Scientist: Which surface of the target, a bacterial biphenyl 2,3-dioxygenase, does this nanobody cover?

The target sequence is: MERFVRVARTTDLMPGQKMRVEYDGTPVGLFNIDGEYYAISDMCTHDGGPLVEGELQDDVIICPRHGARFDVRTGQVRSLPAYRPVPTYQVKVEDGDILIAPREED

The starting nanobody is: QLQLVESGGGLVQAGGSLRLSCTASGSTYNMGWFRQGPGKEREFVAYIKGSNGKKYYADSVKGRFTISRDNAKNTLYLQMNSLKSEDTAVYYCAAAKTDSSGFRVWGKGTRVTVSS

Folding the sequences together gives this model.
Amino acid sequence: MERFVRVARTTDLMPGQKMRVEYDGTPVGLFNIDGEYYAISDMCTHDGGPLVEGELQDDVIICPRHGARFDVRTGQVRSLPAYRPVPTYQVKVEDGDILIAPREED
Amino acid sequence: QLQLVESGGGLVQAGGSLRLSCTASGSTYNMGWFRQGPGKEREFVAYIKGSNGKKYYADSVKGRFTISRDNAKNTLYLQMNSLKSEDTAVYYCAAAKTDSSGFRVWGKGTRVTVSS
Repeated sequence: MERFVRVARTTDLMPGQKMRVEYDGTPVGLFNIDGEYYAISDMCTHDGGPLVEGELQDDVIICPRHGARFDVRTGQVRSLPAYRPVPTYQVKVEDGDILIAPREED
Repeated sequence: QLQLVESGGGLVQAGGSLRLSCTASGSTYNMGWFRQGPGKEREFVAYIKGSNGKKYYADSVKGRFTISRDNAKNTLYLQMNSLKSEDTAVYYCAAAKTDSSGFRVWGKGTRVTVSS
């Protein structure tokens, strides 16, 4: 399913900011890294809990409970205790609207 | 309900300076300034990141505008120097209530007019 859904305006999210949004009720973390937008599932793959409320350091989101680190551009693990990447979303911008759609995952 | 109140707008000659203030009625995280010129869409001016105090500026105002924050007074400032006619706009204070909410709280704005 590749339907793009509007989740925010570009004025909602400046460089270095993050916000929680939803895709069909599924929580998603939306990030602005140096003017480029990225979206990953709001779920730490270590414990299944919320991820986006953790600290963002450059392009790394740090899970607030046990410190698992993830690359927000790719969803890939950067540190223990997580072993699996976080699913990512496609992101596009149209007329100041930020839209997301799921990616196919293995 | 978190409320943001801007002040300090007015008429100023080109090359002049003006300082805007924004007082928040409650806790905020990220805070920033946006503006909307006549017939234009709202655009980013500057913000302060709540987690580390890092300041971000639009290219059009770098070197001329300085954003700052007084946490004791719960007040955000914008010092605007070397003002140009294209800086004429309604200036809006914006805030994110948390590190993950985005800029969703807005003031009513304060008008700045720069005359040549």

Colleague: It covers a patch running from the target's helical Thr11 and Asp12, through Met14 and Pro15 in a loop, and along a strand from Gly16 to Arg20. Numbering is sequential along each chain, with no antibody scheme. Every structure and outcome here is a computed prediction, not a laboratory measurement.

Scientist: Suppose the first round introduces D99S into the binder. What happens to binding?

Colleague: Predicted binding increases. Asp99 makes a salt bridge and a backbone hydrogen bond with target Lys18. Serine keeps the backbone bond and replaces the salt bridge with a hydrogen bond, so a small, neutral partner seems to suit this spot. This variant becomes the baseline, the best design so far, on which the next mutation is made and judged.

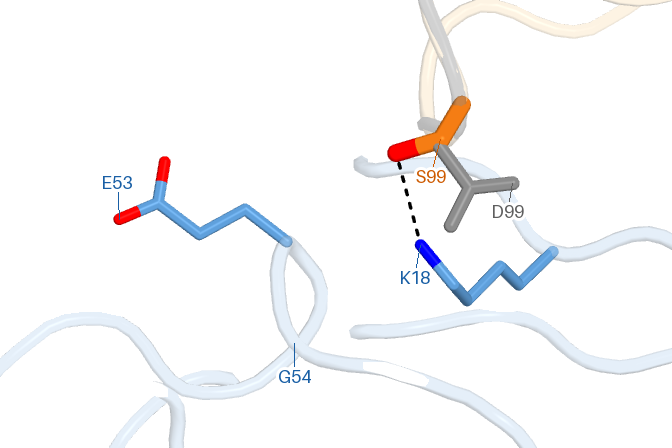
D99S beside target Lys18, Glu53 and Gly54, with the old side chain gray, the new one orange and target residues blue. Each close-up shows one of several predicted models, with close polar atoms joined by dashes; the text goes by what most predictions agree on, which may be fewer bonds.

Scientist: Does S100Y do anything to binding at all?

Colleague: Yes, it is predicted to strengthen it. Ser100 offers only a backbone-to-backbone hydrogen bond with target Arg20. Tyrosine retains that and rests against the target's Arg20 and loop residues Val52 and Glu53, probably burying surface that serine cannot reach. Tyr100 joins the baseline.

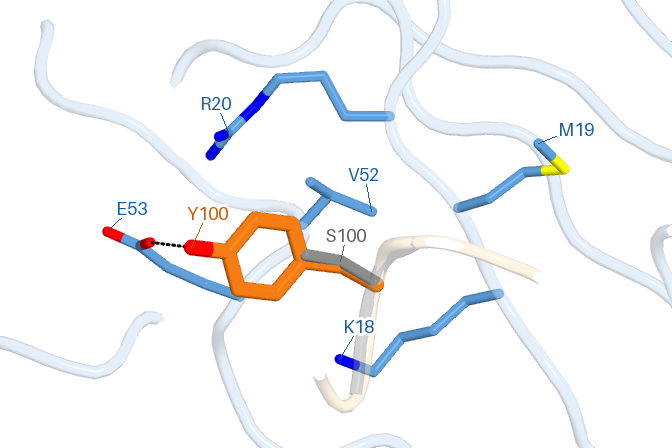
S100Y among target Lys18, Met19, Arg20, Val52 and Glu53.

Scientist: What's the binding outcome of F103K?

Colleague: A large predicted reduction. Phe103 lies against target Asp12, Met14 and Gln17, and its backbone bonds to that of Asp12. With lysine, the complex has no reliable modelled arrangement. A flexible, charged chain is presumably a poor substitute for a ring beside methionine, and Phe103 stays.

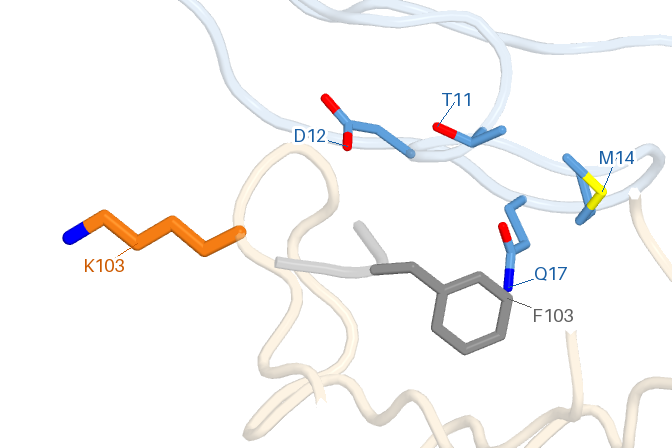
F103K laid onto the earlier design's pose, near target Thr11, Asp12, Met14 and Gln17.

Scientist: If Y47M goes in, what happens to binding?

Colleague: Modelled binding decreases. Like tyrosine, methionine touches target Met14 and Gln17, but it loses the hydrogen bond to the target's Pro15 backbone. Binder Asn30 also leaves target Gln17, and binder Lys49 loses its bond to target Gly16. Tyr47, which remains, may help position its neighbours.

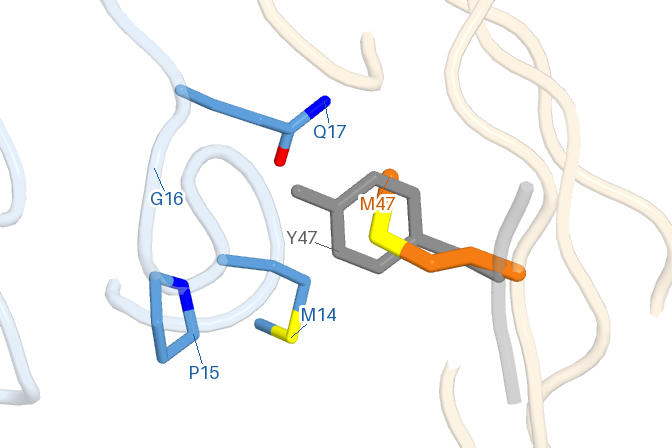
Y47M beside target Met14, Pro15, Gly16 and Gln17.

Scientist: Does Y100R affect binding?

Colleague: Yes, it greatly weakens it in the prediction. Where tyrosine covers target Arg20, Val52 and Glu53, arginine leaves the binder without a dependable placement. Repulsion from Arg20 could contribute, despite the nearby glutamate. The baseline keeps tyrosine.

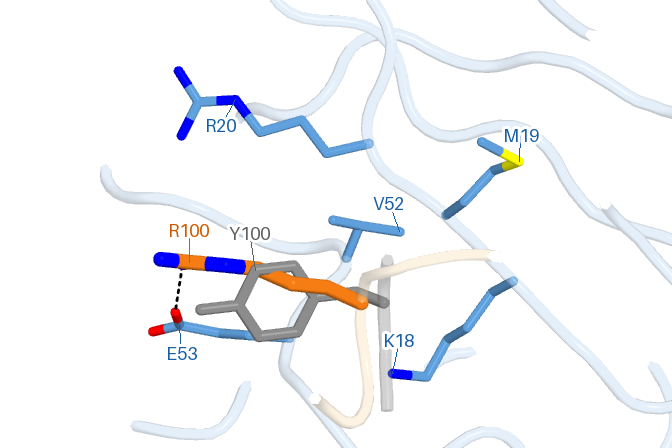
Y100R near target Arg20, Val52 and Glu53.

Scientist: What's the outcome of N30L?

Colleague: A reduction in expected binding. Leucine meets target Gln17 as asparagine does, but binder Tyr47 loses its contact there, and binder Lys49 no longer bonds to the target's Gly16 backbone. The nonpolar replacement may unsettle this cluster, so Asn30 stays.

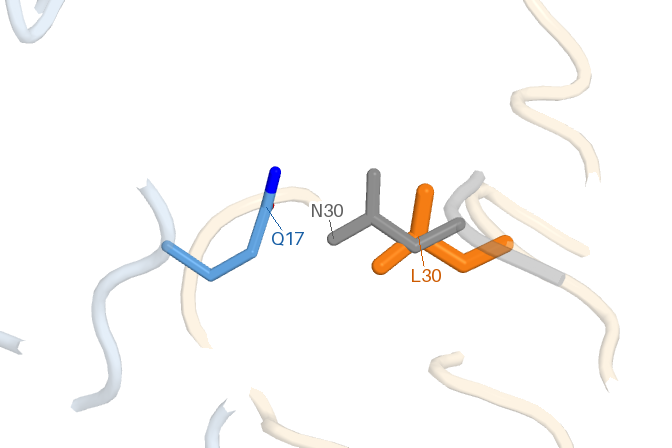
N30L next to target Gln17.

Scientist: Say this round brings in S99W. What happens to binding?

Colleague: Predicted binding falls sharply. Both of serine's hydrogen bonds with target Lys18 disappear, and tryptophan bonds to the backbone of target Glu53 instead. Its bulk probably displaces the binder's loop from the strand. Ser99 is retained.

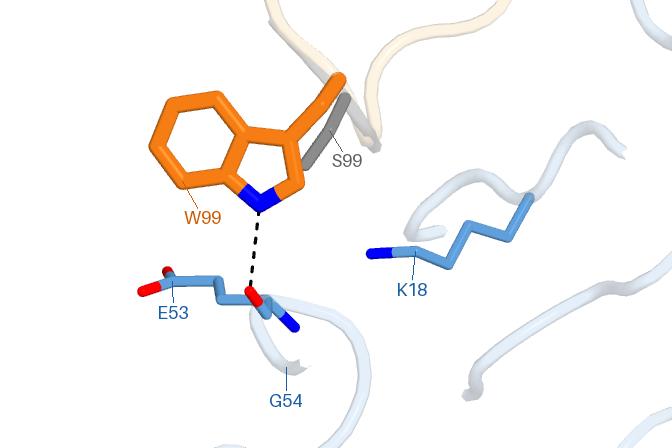
S99W with target Lys18, Glu53 and Gly54.

Scientist: Does F103L do anything to binding?

Colleague: Yes, it is predicted to weaken it severely. Leucine preserves the backbone bond and packing with target Asp12, but loses target Met14 and Gln17. Being hydrophobic is apparently insufficient without the reach and flat face of Phe103, which stays.

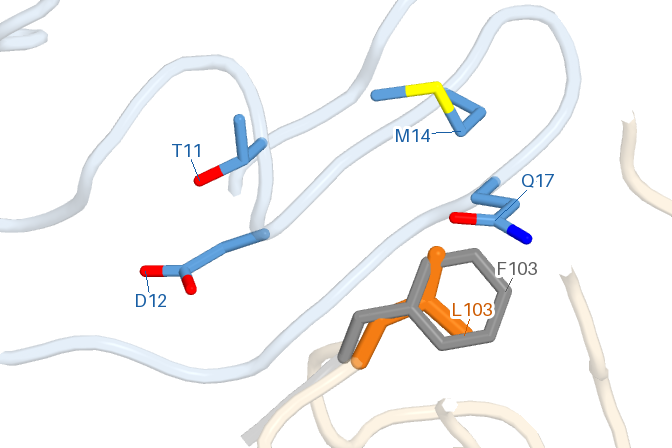
F103L beside target Thr11, Asp12, Met14 and Gln17.

Scientist: What's the binding outcome of Y100D?

Colleague: A steep computed reduction. No trustworthy binding geometry emerges to compare with tyrosine's. Aspartate might seem a natural partner for target Arg20, but it offers little packing surface and would bring negative charge near target Glu53. The baseline is unchanged.

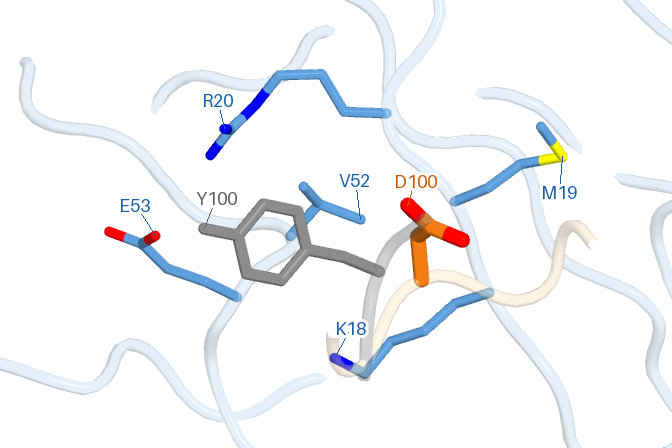
Y100D laid onto the earlier design's pose, near target Arg20, Val52 and Glu53.

Scientist: And if Y100I is introduced, what happens?

Colleague: Predicted binding stays about level. Isoleucine keeps the backbone bond to target Arg20, covers the same three residues as tyrosine and adds target Met19, while binder Ser99 loses its backbone bond to target Lys18. This suggests the position needs packing but not necessarily a ring. With no clear gain, Tyr100 carries forward.

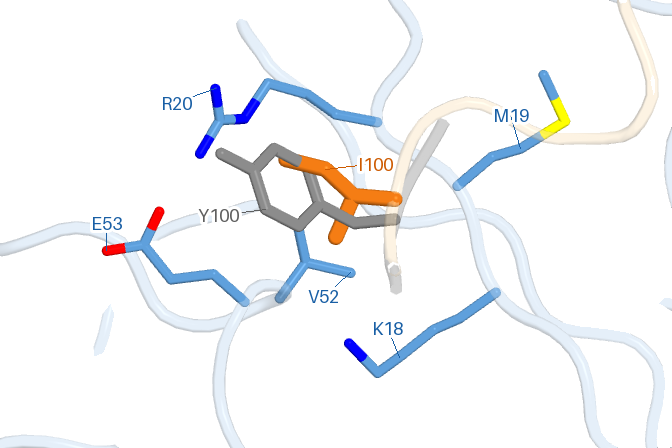
Y100I among target Lys18, Met19, Arg20, Val52 and Glu53.

Scientist: Does F103H change binding at all?

Colleague: Yes, modelled binding is far weaker. The variant cannot be placed on the target with confidence. Histidine is aromatic, but smaller and more polar, and probably cannot reproduce phenylalanine's fit against target Met14 and Gln17. Phe103 remains.

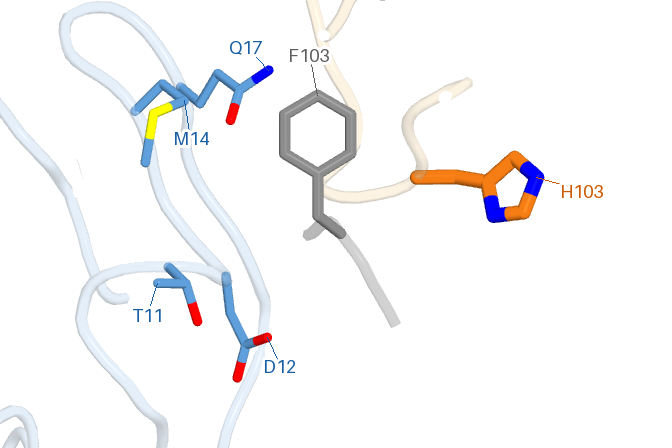
F103H near target Thr11, Asp12, Met14 and Gln17.

Scientist: What's the outcome of Y47H?

Colleague: A large reduction in predicted binding. Yet histidine keeps tyrosine's contacts with target Met14 and Gln17 and its bond to the Pro15 backbone. Binder Lys49 even gains a bond to target Leu56, and binder Tyr56 gains contact with target Pro15 and Gly16, though binder Arg104 loses its bond to the target's Val7 backbone. These contacts don't explain so large a drop. Tyr47 stays.

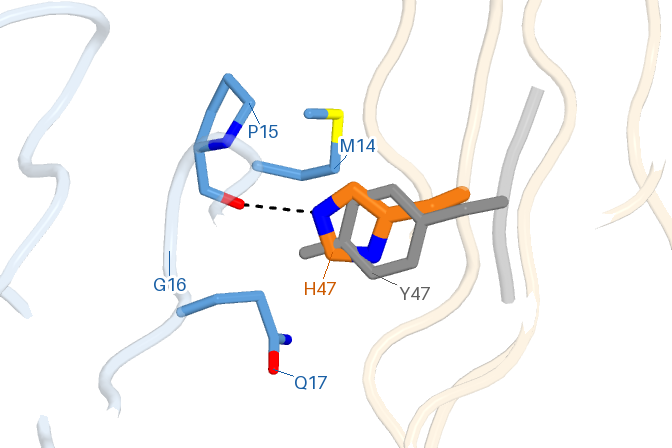
Y47H beside target Met14, Pro15, Gly16 and Gln17.

Scientist: Suppose the mutation is G102Q. What happens to binding?

Colleague: It is expected to decrease greatly. Gly102 only grazes target Asp12, Lys18 and Met19, and glutamine yields no convincing complex. There may be no room for a side chain, or the loop may need a backbone shape that favors glycine. The baseline keeps Gly102.

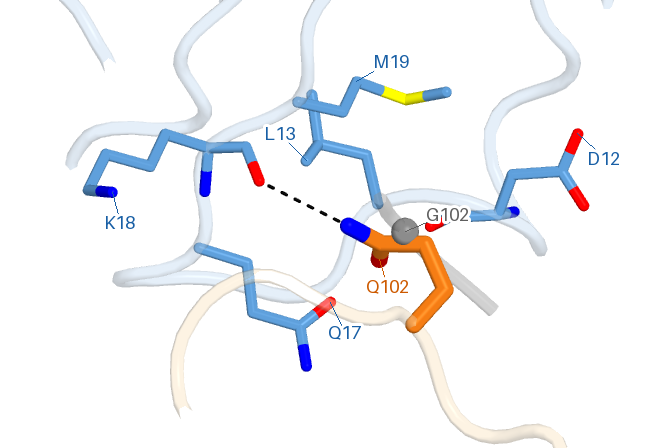
G102Q among target Asp12, Leu13, Gln17, Lys18 and Met19.

Scientist: Does Y100N make any difference to binding?

Colleague: Yes, it is predicted to weaken it sharply. Asparagine keeps the backbone bond with target Arg20 and touches target Met19, but gives up tyrosine's packing against Arg20, Val52 and Glu53. A short, polar side chain seems unable to cover that patch, and Tyr100 stays.

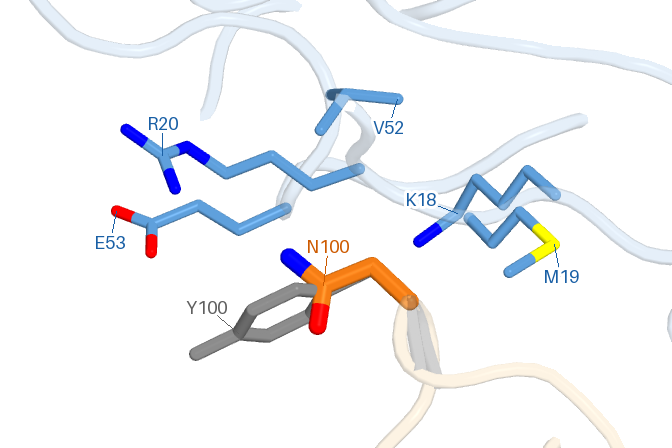
Y100N among target Lys18, Met19, Arg20, Val52 and Glu53.

Scientist: What's the binding outcome of N30G?

Colleague: A modelled reduction. Glycine gives up asparagine's contact with target Gln17, and binder Lys49 now touches target Gly16 without hydrogen bonding to it. Leucine at position 30 costs that bond too, hinting that Asn30 supports the local geometry. It is kept.

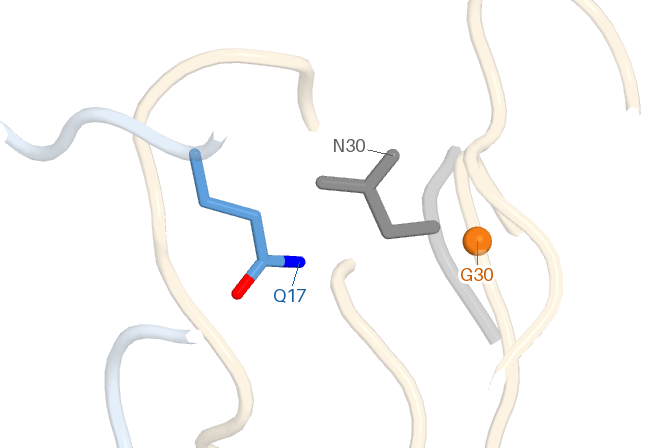
N30G next to target Gln17.

Scientist: If this round introduces K49L, what happens to binding?

Colleague: Predicted binding increases. Lysine's hydrogen bond to the target's Gly16 backbone gives way to leucine nestling against that glycine, and binder Tyr47 shifts its packing from target Gln17 to Pro15. Partly burying a charge is costly, so a neutral residue may sit more easily here. Leu49 enters the baseline.

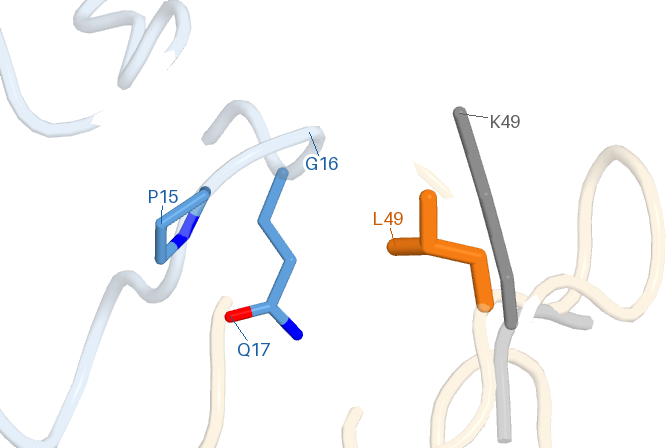
K49L near target Pro15, Gly16 and Gln17.

Scientist: Does K97E do anything to binding?

Colleague: Not really, it's computed to be about neutral. Neither side chain has a lasting contact with the target, which may be why the charge reversal is tolerated. Binder Arg104 loses its salt bridge with target Asp12 at no evident net cost. The mutation isn't carried forward.

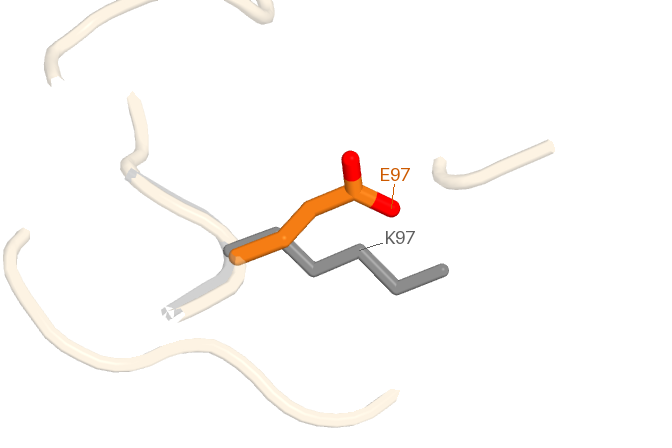
K97E, with no target residue close enough to be drawn.

Scientist: What's the binding outcome of Y47V?

Colleague: A large predicted reduction. Valine still touches target Met14 but loses both the packing and the hydrogen bond with Pro15. Binder Tyr56 picks up contact with that proline, while binder Arg104 loses its bond to target Val7. Valine is probably too short for the job, and Tyr47 remains.

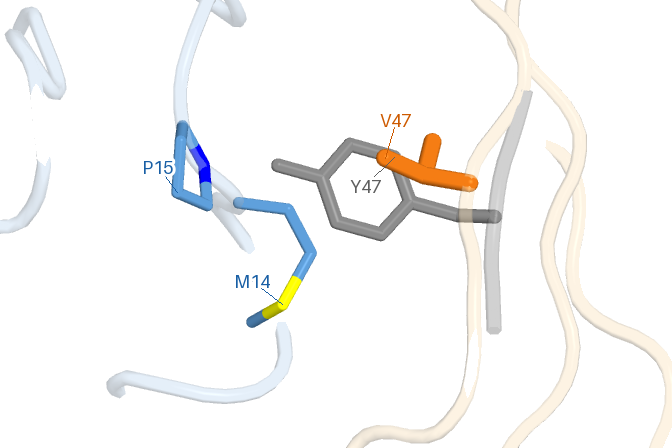
Y47V beside target Met14 and Pro15.

Scientist: Say L49N goes in. What happens to binding?

Colleague: Predicted binding stays roughly put. Asparagine trades leucine's packing against target Gly16 for a hydrogen bond to its backbone. Binder Tyr47 regains target Gln17, binder Tyr56 touches target Pro15, and binder Arg104 loses its bond to target Val7. Since two different neutral residues fare alike, the earlier gain plausibly comes from removing lysine's charge or length. Leu49 stays.

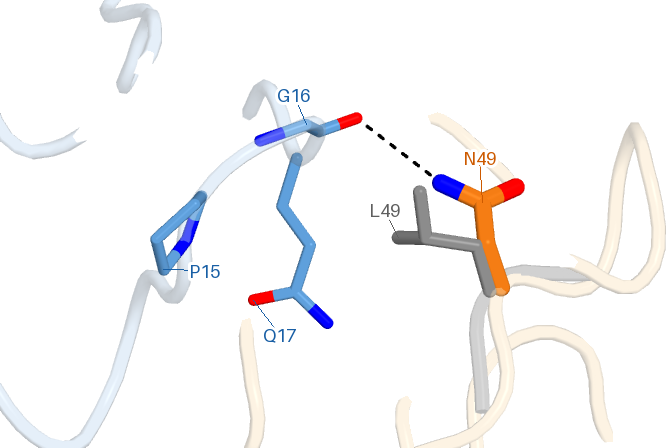
L49N near target Pro15, Gly16 and Gln17.

Scientist: Which design comes out best overall?

Colleague: D99S+S100Y+K49L, which has a confidently modelled interface and is predicted to bind far better than the start.

Its sequence is: QLQLVESGGGLVQAGGSLRLSCTASGSTYNMGWFRQGPGKEREFVAYILGSNGKKYYADSVKGRFTISRDNAKNTLYLQMNSLKSEDTAVYYCAAAKTSYSGFRVWGKGTRVTVSS

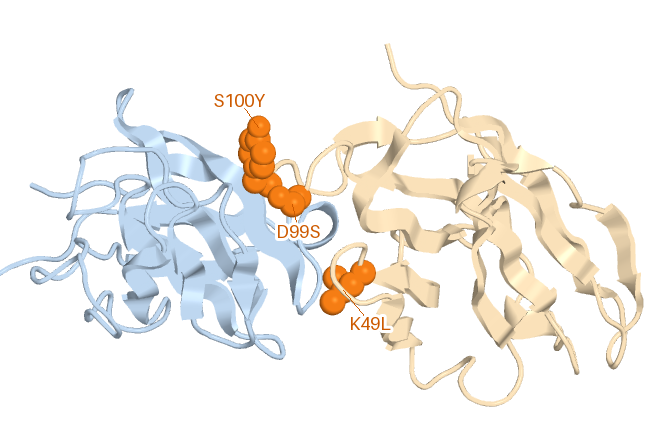
The whole final complex, with the target pale blue, the binder pale orange and the side chains that differ from the start as orange spheres.

Scientist: So what does this target want from a binder?

Colleague: The predictions favor aromatic side chains around target Met14. Binder Phe103 and Tyr47 outperform every replacement tried, while Phe34 and Phe44 also touch that methionine but are untested. Binder Arg104, likewise untested, reaches target Val7 and Asp12.

Along the target's Lys18 to Arg20 strand, they favor backbone hydrogen bonds from a binder loop with small, neutral serine at 99, a substantial packing residue such as tyrosine or isoleucine at 100, and glycine at 102. Near target Gly16 and Gln17, they prefer neutral leucine or asparagine at binder position 49 and asparagine at 30. They argue against tryptophan's bulk at 99, charged or small polar residues at 100, glutamine at 102, and smaller rings or nonaromatic chains at 47 and 103.